# Recognition of TOM20 by a helical minibinder

TOM20 is a receptor of the mitochondrial outer membrane that recognizes proteins destined for import, and the version studied here came from the Pezizomycotina fungi. The binding site comprised two helical stretches and a loop between them, with nonpolar side chains bordered by charged ones.

Target sequence: MPSTTPSSGVQTSTIVLATLGTLTTAAFAYAVYFDYKRRSDPAFRRSLKRQQKQLSKAAKDEAVAAEKGQKEKVRQLVDEANDEGFPTDPEKTEEYFMTEVARGEQMCQDGSDPVDAALCFYKALKVYPQPRELISIYDKTVPKPILDILAEMIAVDSSIKVSAAPESEPVE

The starting binder had 63 residues and met this site with two helices.

Starting binder sequence: PSRLFRIILALLLLVFRIQRKLRRAAEDGDDEEVEELRRQAREAQRAAHEAADAFVEEAEDND

Here is the predicted structure of the unmutated complex.
Amino acid sequence: MPSTTPSSGVQTSTIVLATLGTLTTAAFAYAVYFDYKRRSDPAFRRSLKRQQKQLSKAAKDEAVAAEKGQKEKVRQLVDEANDEGFPTDPEKTEEYFMTEVARGEQMCQDGSDPVDAALCFYKALKVYPQPRELISIYDKTVPKPILDILAEMIAVDSSIKVSAAPESEPVE
Amino acid sequence: PSRLFRIILALLLLVFRIQRKLRRAAEDGDDEEVEELRRQAREAQRAAHEAADAFVEEAEDND
């Protein structure tokens, strides 16, 4: 794309003319389509089909990019939580679990960001002695949007053993 | 809903404490206490699941 020096005033008029040109082109395309409705033109149908594919691909690419942005935020939050660390003292671990579960539930009630609520439940899961059992309770009690984000956090953190945990790595 | 959540939380904390006792009993080699604590943990977990099921059913029956 060539680099252009911006021109004041002319650039504004060019944007307005481009907008009107787009509307005129759309109206003309509809008129041509209307005129060819009785007699299909394969070339016109192929062109319109390719336009729809490009628009559908652009919408898909935006959705993929938004999903990637959320996954990166989830990974960053998980990494930050692990860098902060979790209590190792058994009494402090119980208190931490209670606090994070209660905070997550409060966030569900006041309509906080689902990512923040999921992080609280993730932190509580990290300190719970039987994560598989806690996930079963979460599955019944946590709203689906938050549960989906929590599942992403669990997937990012391979140290959580929810099912057939890898008991031994083939290191030797 | 808030009441049932507190019951669920209390049962999860009970499991937490039972698992601590279970670890100590296993370190002491007290196999009978380990088995009893495993039974208690299973019952607490079952009670937590029943409370979660009641939470779902109460939401459905709420009129």
């Amino acid at each position: 794309m060539p680099s252009t020096t911006p021109s004041s005033g002319v650039q504004t008029s060019t944007i307005v003319l481009a907008t009107l040109g787009t509307l005129t082109t759309a109206a003309f395309a509809y008129a041509v389509y209307f005129d060819y409705k009785r007699r299909s033109d394969p070339a016109f149908r192929r062109s319109l089909k390719r336009q729809q594919k490009q628009l559908s691909k652009a919408a898909k690419d935006e959705a993929v990019a938004a999903e990637k942005g959320q996954k990166e935020k989830v990974r960053q939050l998980v990494d930050e939580a692990n860098d902060e660390g979790f209590p190792t003292d058994p009494e402090k671990t119980e208190e931490y679990f209670m606090t994070e579960v209660a905070r997550g539930e409060q966030m569900c009630q006041d309509g906080s960001d689902p990512v923040d609520a999921a992080l609280c439940f993730y932190k509580a899961l990290k300190v719970y002695p039987q994560p598989r059992e806690l996930i079963s309770i979460y599955d019944k009690t946590v709203p689906k949007p938050i549960l989906d984000i929590l599942a992403e956090m669990i997937a990012v953190d391979s140290s959580i053993k929810v099912s057939a945990a890898p008991e031994s790595e083939p290191v030797e | 809903p808030s009441r049932l959540f507190r019951i669920i939380l209390a049962l999860l904390l009970l499991v937490f404490r039972i698992q601590r006792k279970l670890r100590r009993a296993a370190e002491d080699g007290d196999d009978e206490e380990v088995e009893e604590l495993r039974r208690q943990a299973r019952e607490a977990q079952r009670a937590a699941h029943e409370a979660a099921d009641a939470f779902v059913e109460e939401a459905e029956d709420n009129d």

All structures were modelled, and every effect on binding came from calculation rather than experiment. Each design was made from the best design so far and compared with it. Substitutions always refer to the binder.

## Helix 1 and the target's Pro90–Glu105 helix

The first design, F5L/L13Y, changed two residues of binder helix 1. Phe5 had rested on the target's Val101 and Glu105, and Leu13 on its Phe97 and Met98. The variant was predicted to bind worse, and no reliable pose emerged. A smaller side chain at 5 or a bulkier, more polar one at 13 may have spoiled the nonpolar fit.

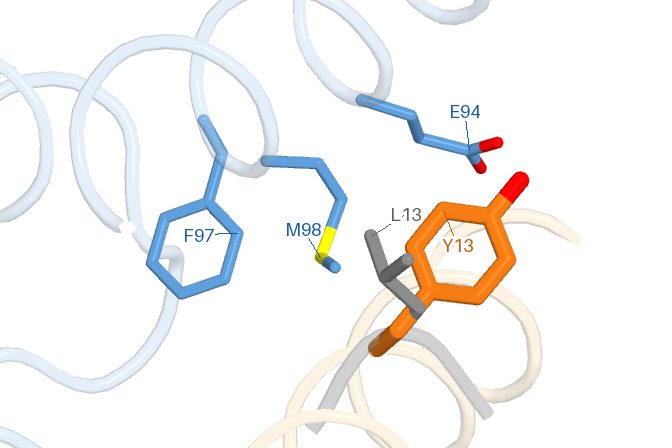
L13Y near the target's Glu94, Phe97 and Met98, with the old side chain gray, the new one orange and target residues blue. Only one of the repeated predictions is pictured each time, with dashes for its possible hydrogen bonds; the description keeps to bonds found in a majority of the models.

In F16M/V56A, the binder's Phe16 had lain among the target's Thr93, Glu94, Phe97, Val127, Tyr128 and Pro129, while Val56 only grazed Lys140. Predicted affinity rose sharply, and both substitutions were carried forward. Met16 kept all those partners except Val127, and Ala56 still grazed Lys140. The binder's Phe5 gained the target's Ala102, and Leu9 gained Phe97 and Met98. Flexible methionine may have let helix 1 settle more closely than a rigid ring allowed.

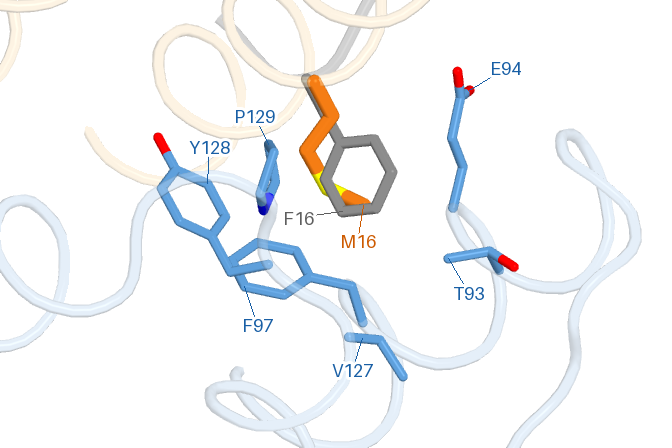
F16M among the target's Thr93, Glu94, Phe97, Val127, Tyr128 and Pro129.

P1I/R20Y replaced the binder's Pro1, which brushed the target's Gln109, and Arg20, which packed on Pro90 and formed a salt bridge with Glu94. The model showed a loss in affinity. Ile1 merely brushed Glu105, while Tyr20 kept Pro90 but had no charge to offer Glu94. The missing salt bridge was the likeliest cause.

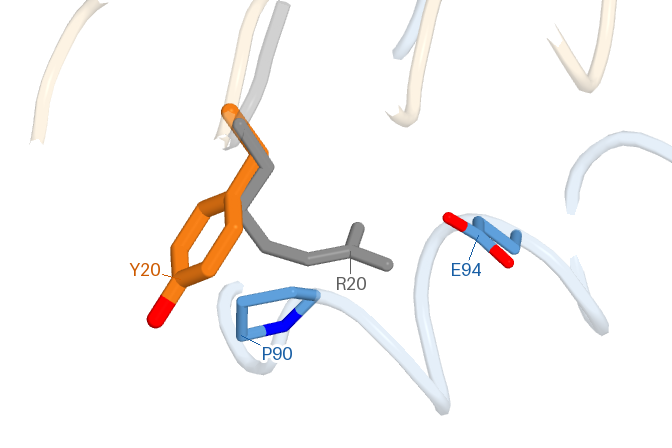
R20Y beside the target's Pro90 and Glu94.

## The Gln130 loop and its surroundings

Q19V/A41L involved both binder helices. Gln19 had packed on the target's Pro129, and Ala41 had no lasting contact. Swapping in the pair gave a stronger predicted binder, which became the best design so far. Val19 covered both Pro129 and Gln130, Leu41 just reached Gln130, and the binder's Gln45 gained packing on Glu133. Added nonpolar surface around the loop plausibly helped, though neither substitution could be credited alone.

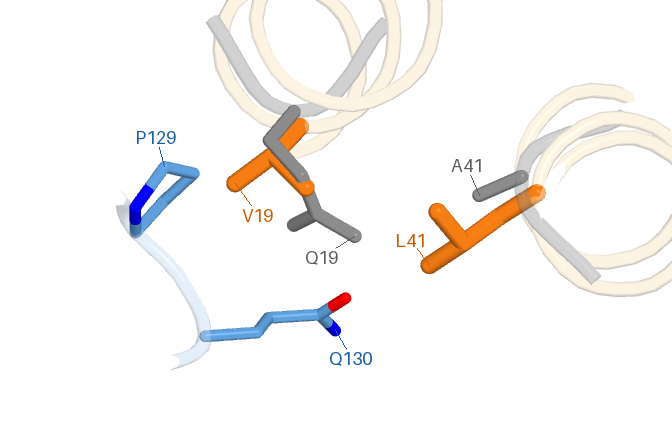
Q19V and A41L at the target's Pro129 and Gln130.

Q45N/A48W altered helix 2, where Gln45 hydrogen-bonded to the target's Gln130 and packed on Glu133, and Ala48 lightly touched Ile137. This variant was predicted to bind far worse. Trp48 packed on Glu133 and Ile137, but Asn45 scarcely reached Gln130. The binder's Val19 lost Gln130, and His49 lost Ser136 and a hydrogen bond to Lys140. The large indole may have wedged the helix away.

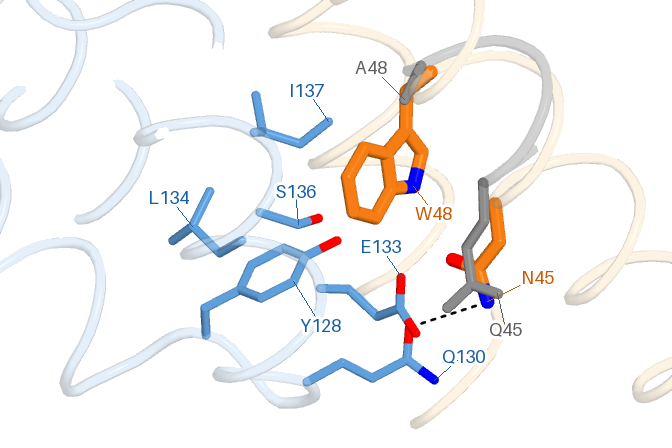
A48W and Q45N near the target's Gln130, Glu133, Ser136 and Ile137.

Before L13F/F55Y, the binder's Leu13 lay against the target's Glu94 and Met98, and Phe55 against Thr141. Computed affinity went down. Phe13 kept the same partners and Tyr55 added a hydrogen bond to Glu105, but the binder's Leu9 lost Phe97. As with the earlier tyrosine, a ring at position 13 may have been too bulky.

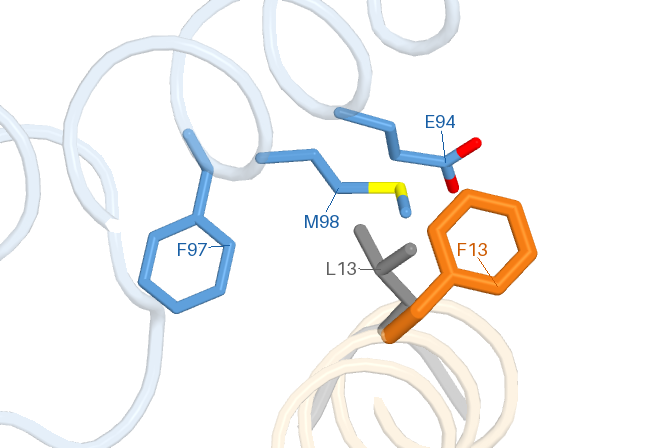
L13F beside the target's Glu94, Phe97 and Met98.

I8M/Q45N paired the same shortening of Gln45, the partner of the target's Gln130 and Glu133, with a change at Ile8, which skimmed Ile137 and Thr141. The binder showed a predicted gain in affinity, and both substitutions were kept. Met8 still only skimmed the target, while Asn45 preserved the hydrogen bond and the packing. The binder's Phe55 gained Glu105 and Ala52 lost Lys140. These shifts did not clearly explain the gain, but asparagine's fit here pointed to Trp48 as the earlier problem.

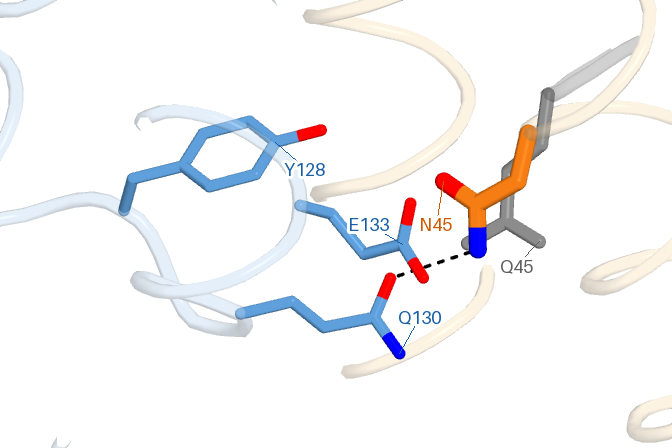
Q45N near the target's Tyr128, Gln130 and Glu133.

## Along the two binder helices

A44T/A59L changed two helix 2 alanines, neither in steady contact with the target. The swap left an about equally good predicted binder and was not retained. Thr44 made no lasting contact, and Leu59 only brushed the target's Glu105 and Thr141, presumably burying too little surface to matter.

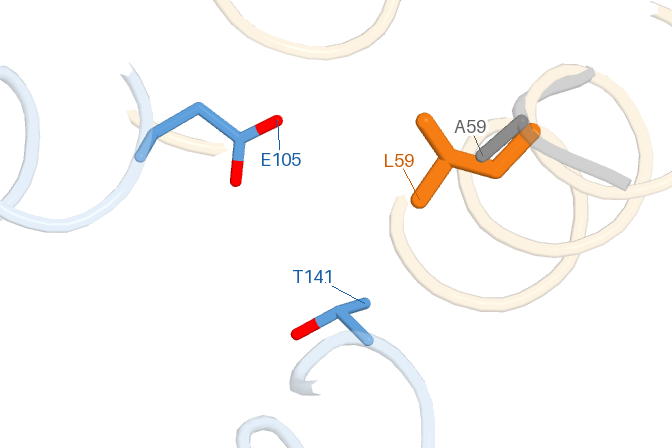
A59L near the target's Glu105 and Thr141.

I18L/E60A likewise replaced binder residues without steady partners, Ile18 in helix 1 and Glu60 in helix 2. The variant was expected to bind about as well. Neither new side chain engaged the target, and the lost charge appeared unimportant.

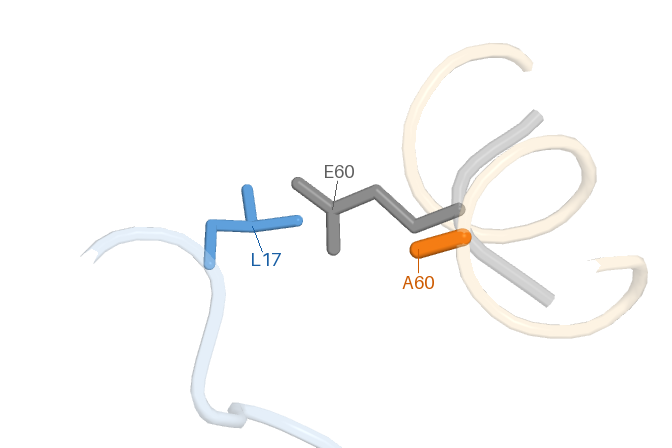
E60A with the target's Leu17.

I18L/A26E combined the same leucine with a change at the binder's Ala26, also free of lasting contacts. Predicted affinity stayed about the same. Leu18 and Glu26 remained outside the interface, so neither I18L design was adopted.

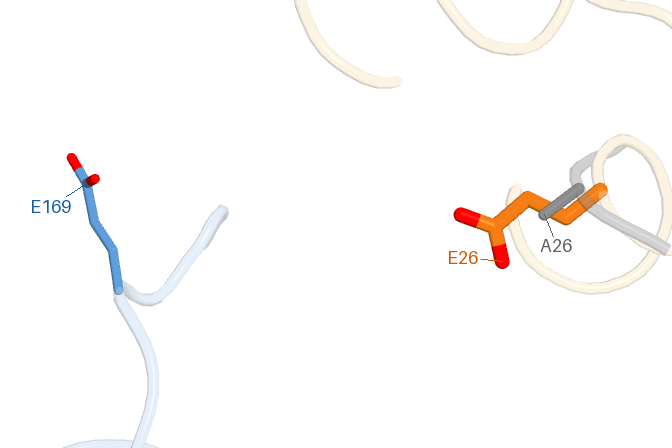
A26E with the target's Glu169.

M16I/A52E changed the binder's Met16, nestled among the target's Thr93, Glu94, Phe97, Tyr128 and Pro129, and Ala52, which lay on Ile137. A large loss in affinity was predicted, and the binder could not be placed with confidence. Isoleucine branches close to the backbone and may have fitted the pocket poorly, while glutamate would have brought a charge against nonpolar Ile137. Either could have been responsible.

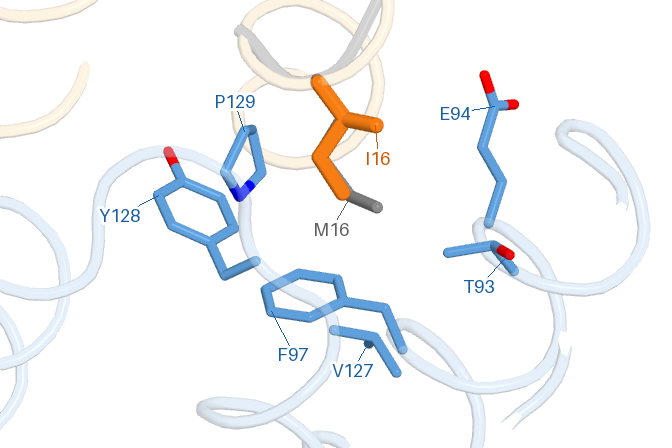
M16I, with the variant laid onto the earlier design's pose, among the target's Thr93, Glu94, Phe97, Tyr128 and Pro129.

In M8D/L41Q, the binder's Met8 had grazed the target's Ile137 and Thr141, and Leu41 had by then come to pack on Gln130. The swap produced a much weaker predicted binder. Gln41 still met Gln130, but Asp8 made no steady contact. The binder's Phe5 lost Val101 and Ala102, while Arg6 picked up Thr141 and Ile7 picked up Val101 and Tyr138. The start of helix 1 seemed to have shifted, perhaps to keep aspartate away from a nonpolar surface.

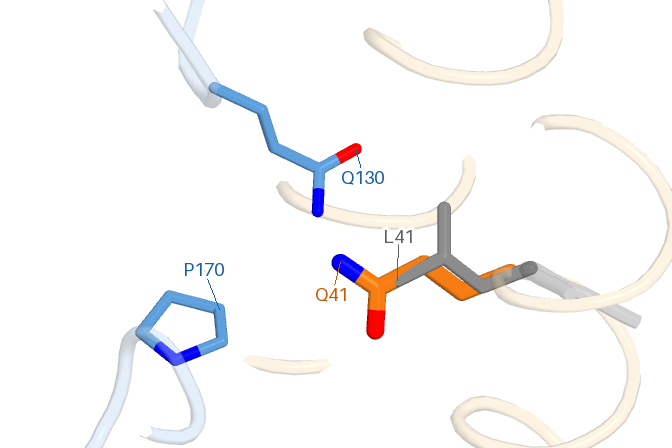
L41Q near the target's Gln130 and Pro170.

A47M/A51T enlarged two helix 2 alanines that had no lasting target contacts. The variant was modelled to bind about as well and was set aside. Neither Met47 nor Thr51 found a partner. The binder's Leu12 lost the target's Leu134, apparently at little cost.

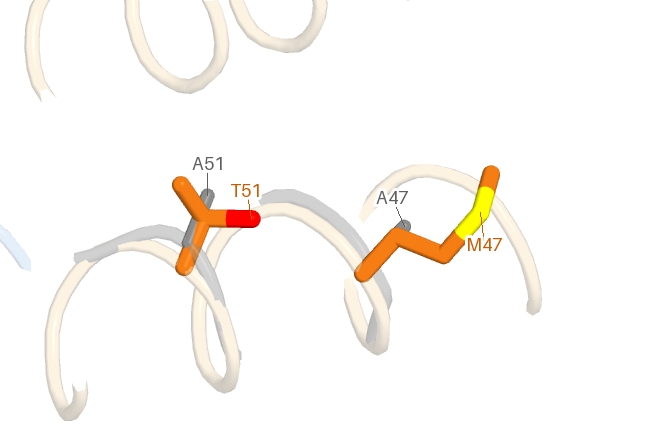
A47M and A51T, with no target residue close enough to be drawn.

## The Glu94 and Ile137 sides of the site

L13V/V15A trimmed the binder's Leu13, on the target's Glu94 and Met98, and Val15, on Tyr128. Predicted affinity held roughly level, and the pair was not kept. Val13 retained both partners and added Phe97, whereas Ala15 only brushed Tyr128 and Gln130. The backbone of the binder's Leu12 gained a hydrogen bond to Tyr128. Small gains and losses may have cancelled, and position 13 seemed more tolerant of shrinking than of aromatic rings.

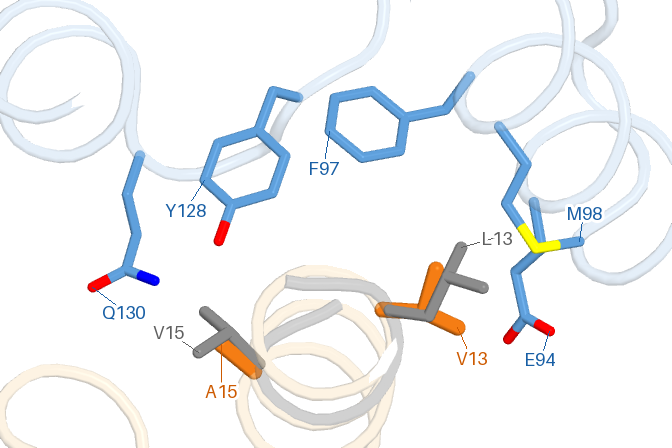
L13V and V15A near the target's Glu94, Phe97, Met98, Tyr128 and Gln130.

R23V/F55Y replaced the binder's Arg23, which had no steady partner, and Phe55, which packed on the target's Glu105 and Thr141. The calculation showed near parity in affinity, so the best design so far stood. Val23 stayed clear of the target, and Tyr55 kept the packing and again hydrogen-bonded to Glu105. That bond may only have repaid the cost of displacing water. Tolerance of Tyr55 also implicated Phe13 in the earlier L13F/F55Y loss.

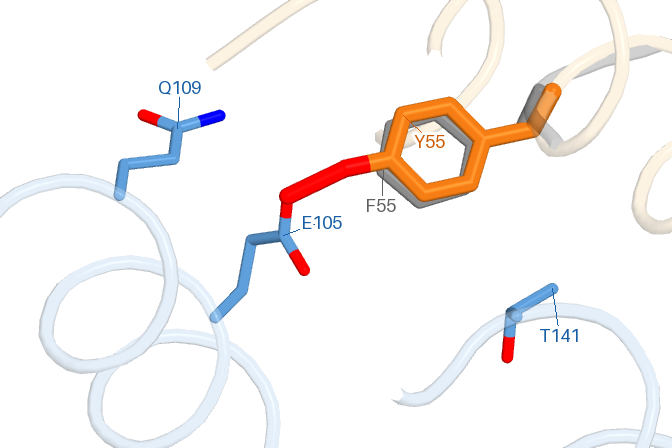
F55Y near the target's Glu105, Gln109 and Thr141.

L9W/R17K changed the binder's Leu9, seated on the target's Phe97, Met98 and Val101, and Arg17, which packed and formed a salt bridge with Glu94. The swap left a far weaker predicted binder. Lys17 preserved both interactions, but Trp9 lay on Val101 and Ala102, giving up Phe97 and Met98. The binder's Phe5 lost Ala102, and Phe55 lost Glu105. Tryptophan was probably too large for leucine's place.

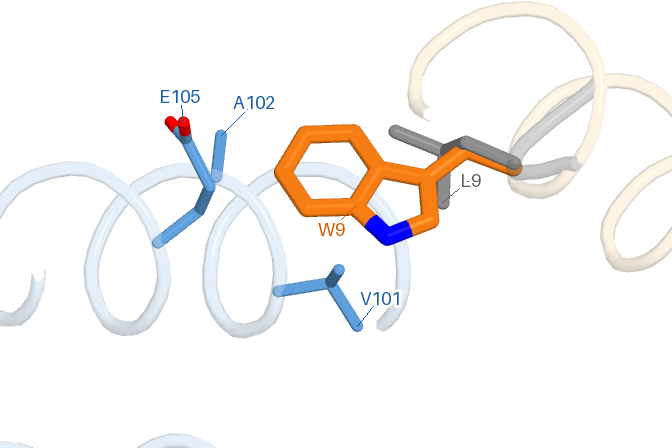
L9W near the target's Val101, Ala102 and Glu105, with the old binder laid onto the new pose.

R17N/L41I again altered Arg17, the partner of the target's Glu94, along with Leu41, on Gln130. The variant was predicted to bind worse. Short, neutral Asn17 lost the salt bridge and hardly reached Glu94, and Ile41 only grazed Gln130. Both losses could have contributed.

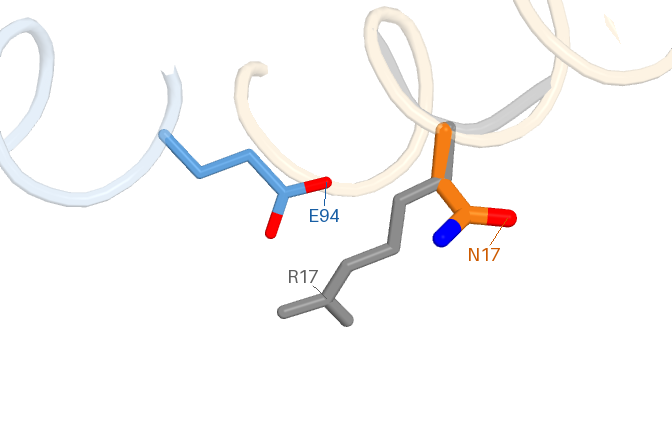
R17N beside the target's Glu94.

V15P/M16F replaced the binder's Val15, on the target's Tyr128, and Met16, in the pocket by Phe97 and Pro129. Computed affinity fell. Pro15 kept Tyr128 and Phe16 regained Val127, but the binder's Leu13 lost Glu94 and Met98, and Arg17 lost its packing on Glu94. The ring may have held helix 1 away, consistent with the earlier gain on its removal, although proline could also have distorted the helix.

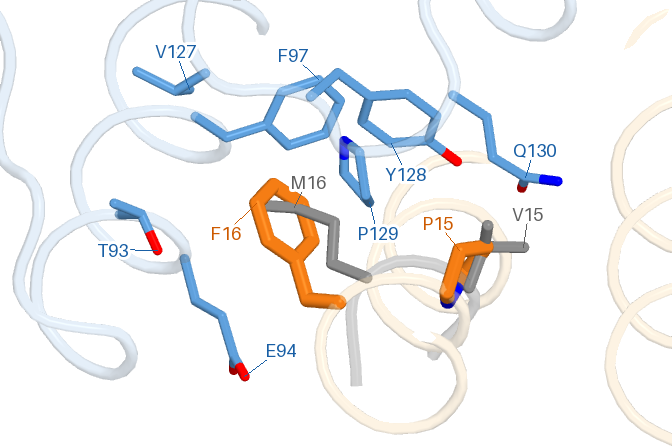
M16F and V15P near the target's Glu94, Phe97, Val127, Tyr128 and Pro129.

R23E/A52L changed the binder's Arg23, without a steady partner, and Ala52, on the target's Ile137. The model showed a large loss in affinity. Glu23 made no lasting contact. Leu52 reached Ile137, Lys140 and Thr141, but the binder's His49 lost Ser136 and Ile137. With the A52E result, this suggested that a larger side chain at 52 displaced helix 2, though the charge reversal at 23 could not be excluded.

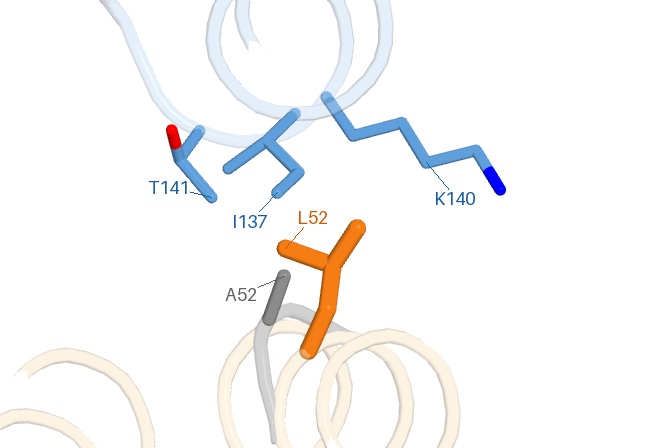
A52L against the target's Ile137, Lys140 and Thr141.

## The interface as a whole

The best design overall carried I8M/F16M/Q19V/A41L/Q45N/V56A. It had a confidently modelled interface and was predicted to bind far better than the starting binder.

Final binder sequence: PSRLFRIMLALLLLVMRIVRKLRRAAEDGDDEEVEELRRQLREANRAAHEAADAFAEEAEDND

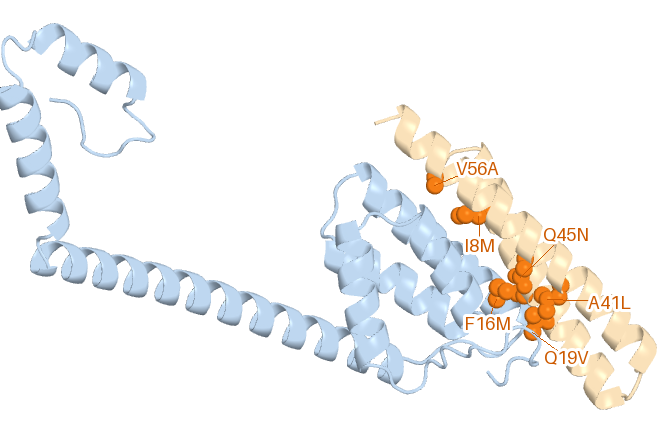
The whole final complex, with the target pale blue, the binder pale orange and side chains that differ from the start as orange spheres.

The predictions favored a nonpolar face on binder helix 1, with Phe5, Leu9, Leu12 and a leucine or valine at 13 covering the target's Phe97, Met98, Val101 and Tyr128. They also favored flexible methionine at 16, and Val19 and Leu41 against the Pro129–Gln130 loop. Positive side chains at 17 and 20 suited the target's Glu94.

On helix 2, the preferred model had an amide at 45 bonded to the target's Gln130, His49 bonded to Glu133 and Lys140, Asp53 paired with Lys140, and an aromatic ring at 55 on Glu105 and Thr141. Small residues at 48 and 52 appeared to let this helix lie close to Ile137.

Since substitutions came in pairs, the cautions remained inferences. The predictions disfavored aromatic bulk at 9, 13 and 48, larger side chains at 52, aspartate at 8, proline at 15, isoleucine or phenylalanine at 16, and loss of either salt bridge to the target's Glu94.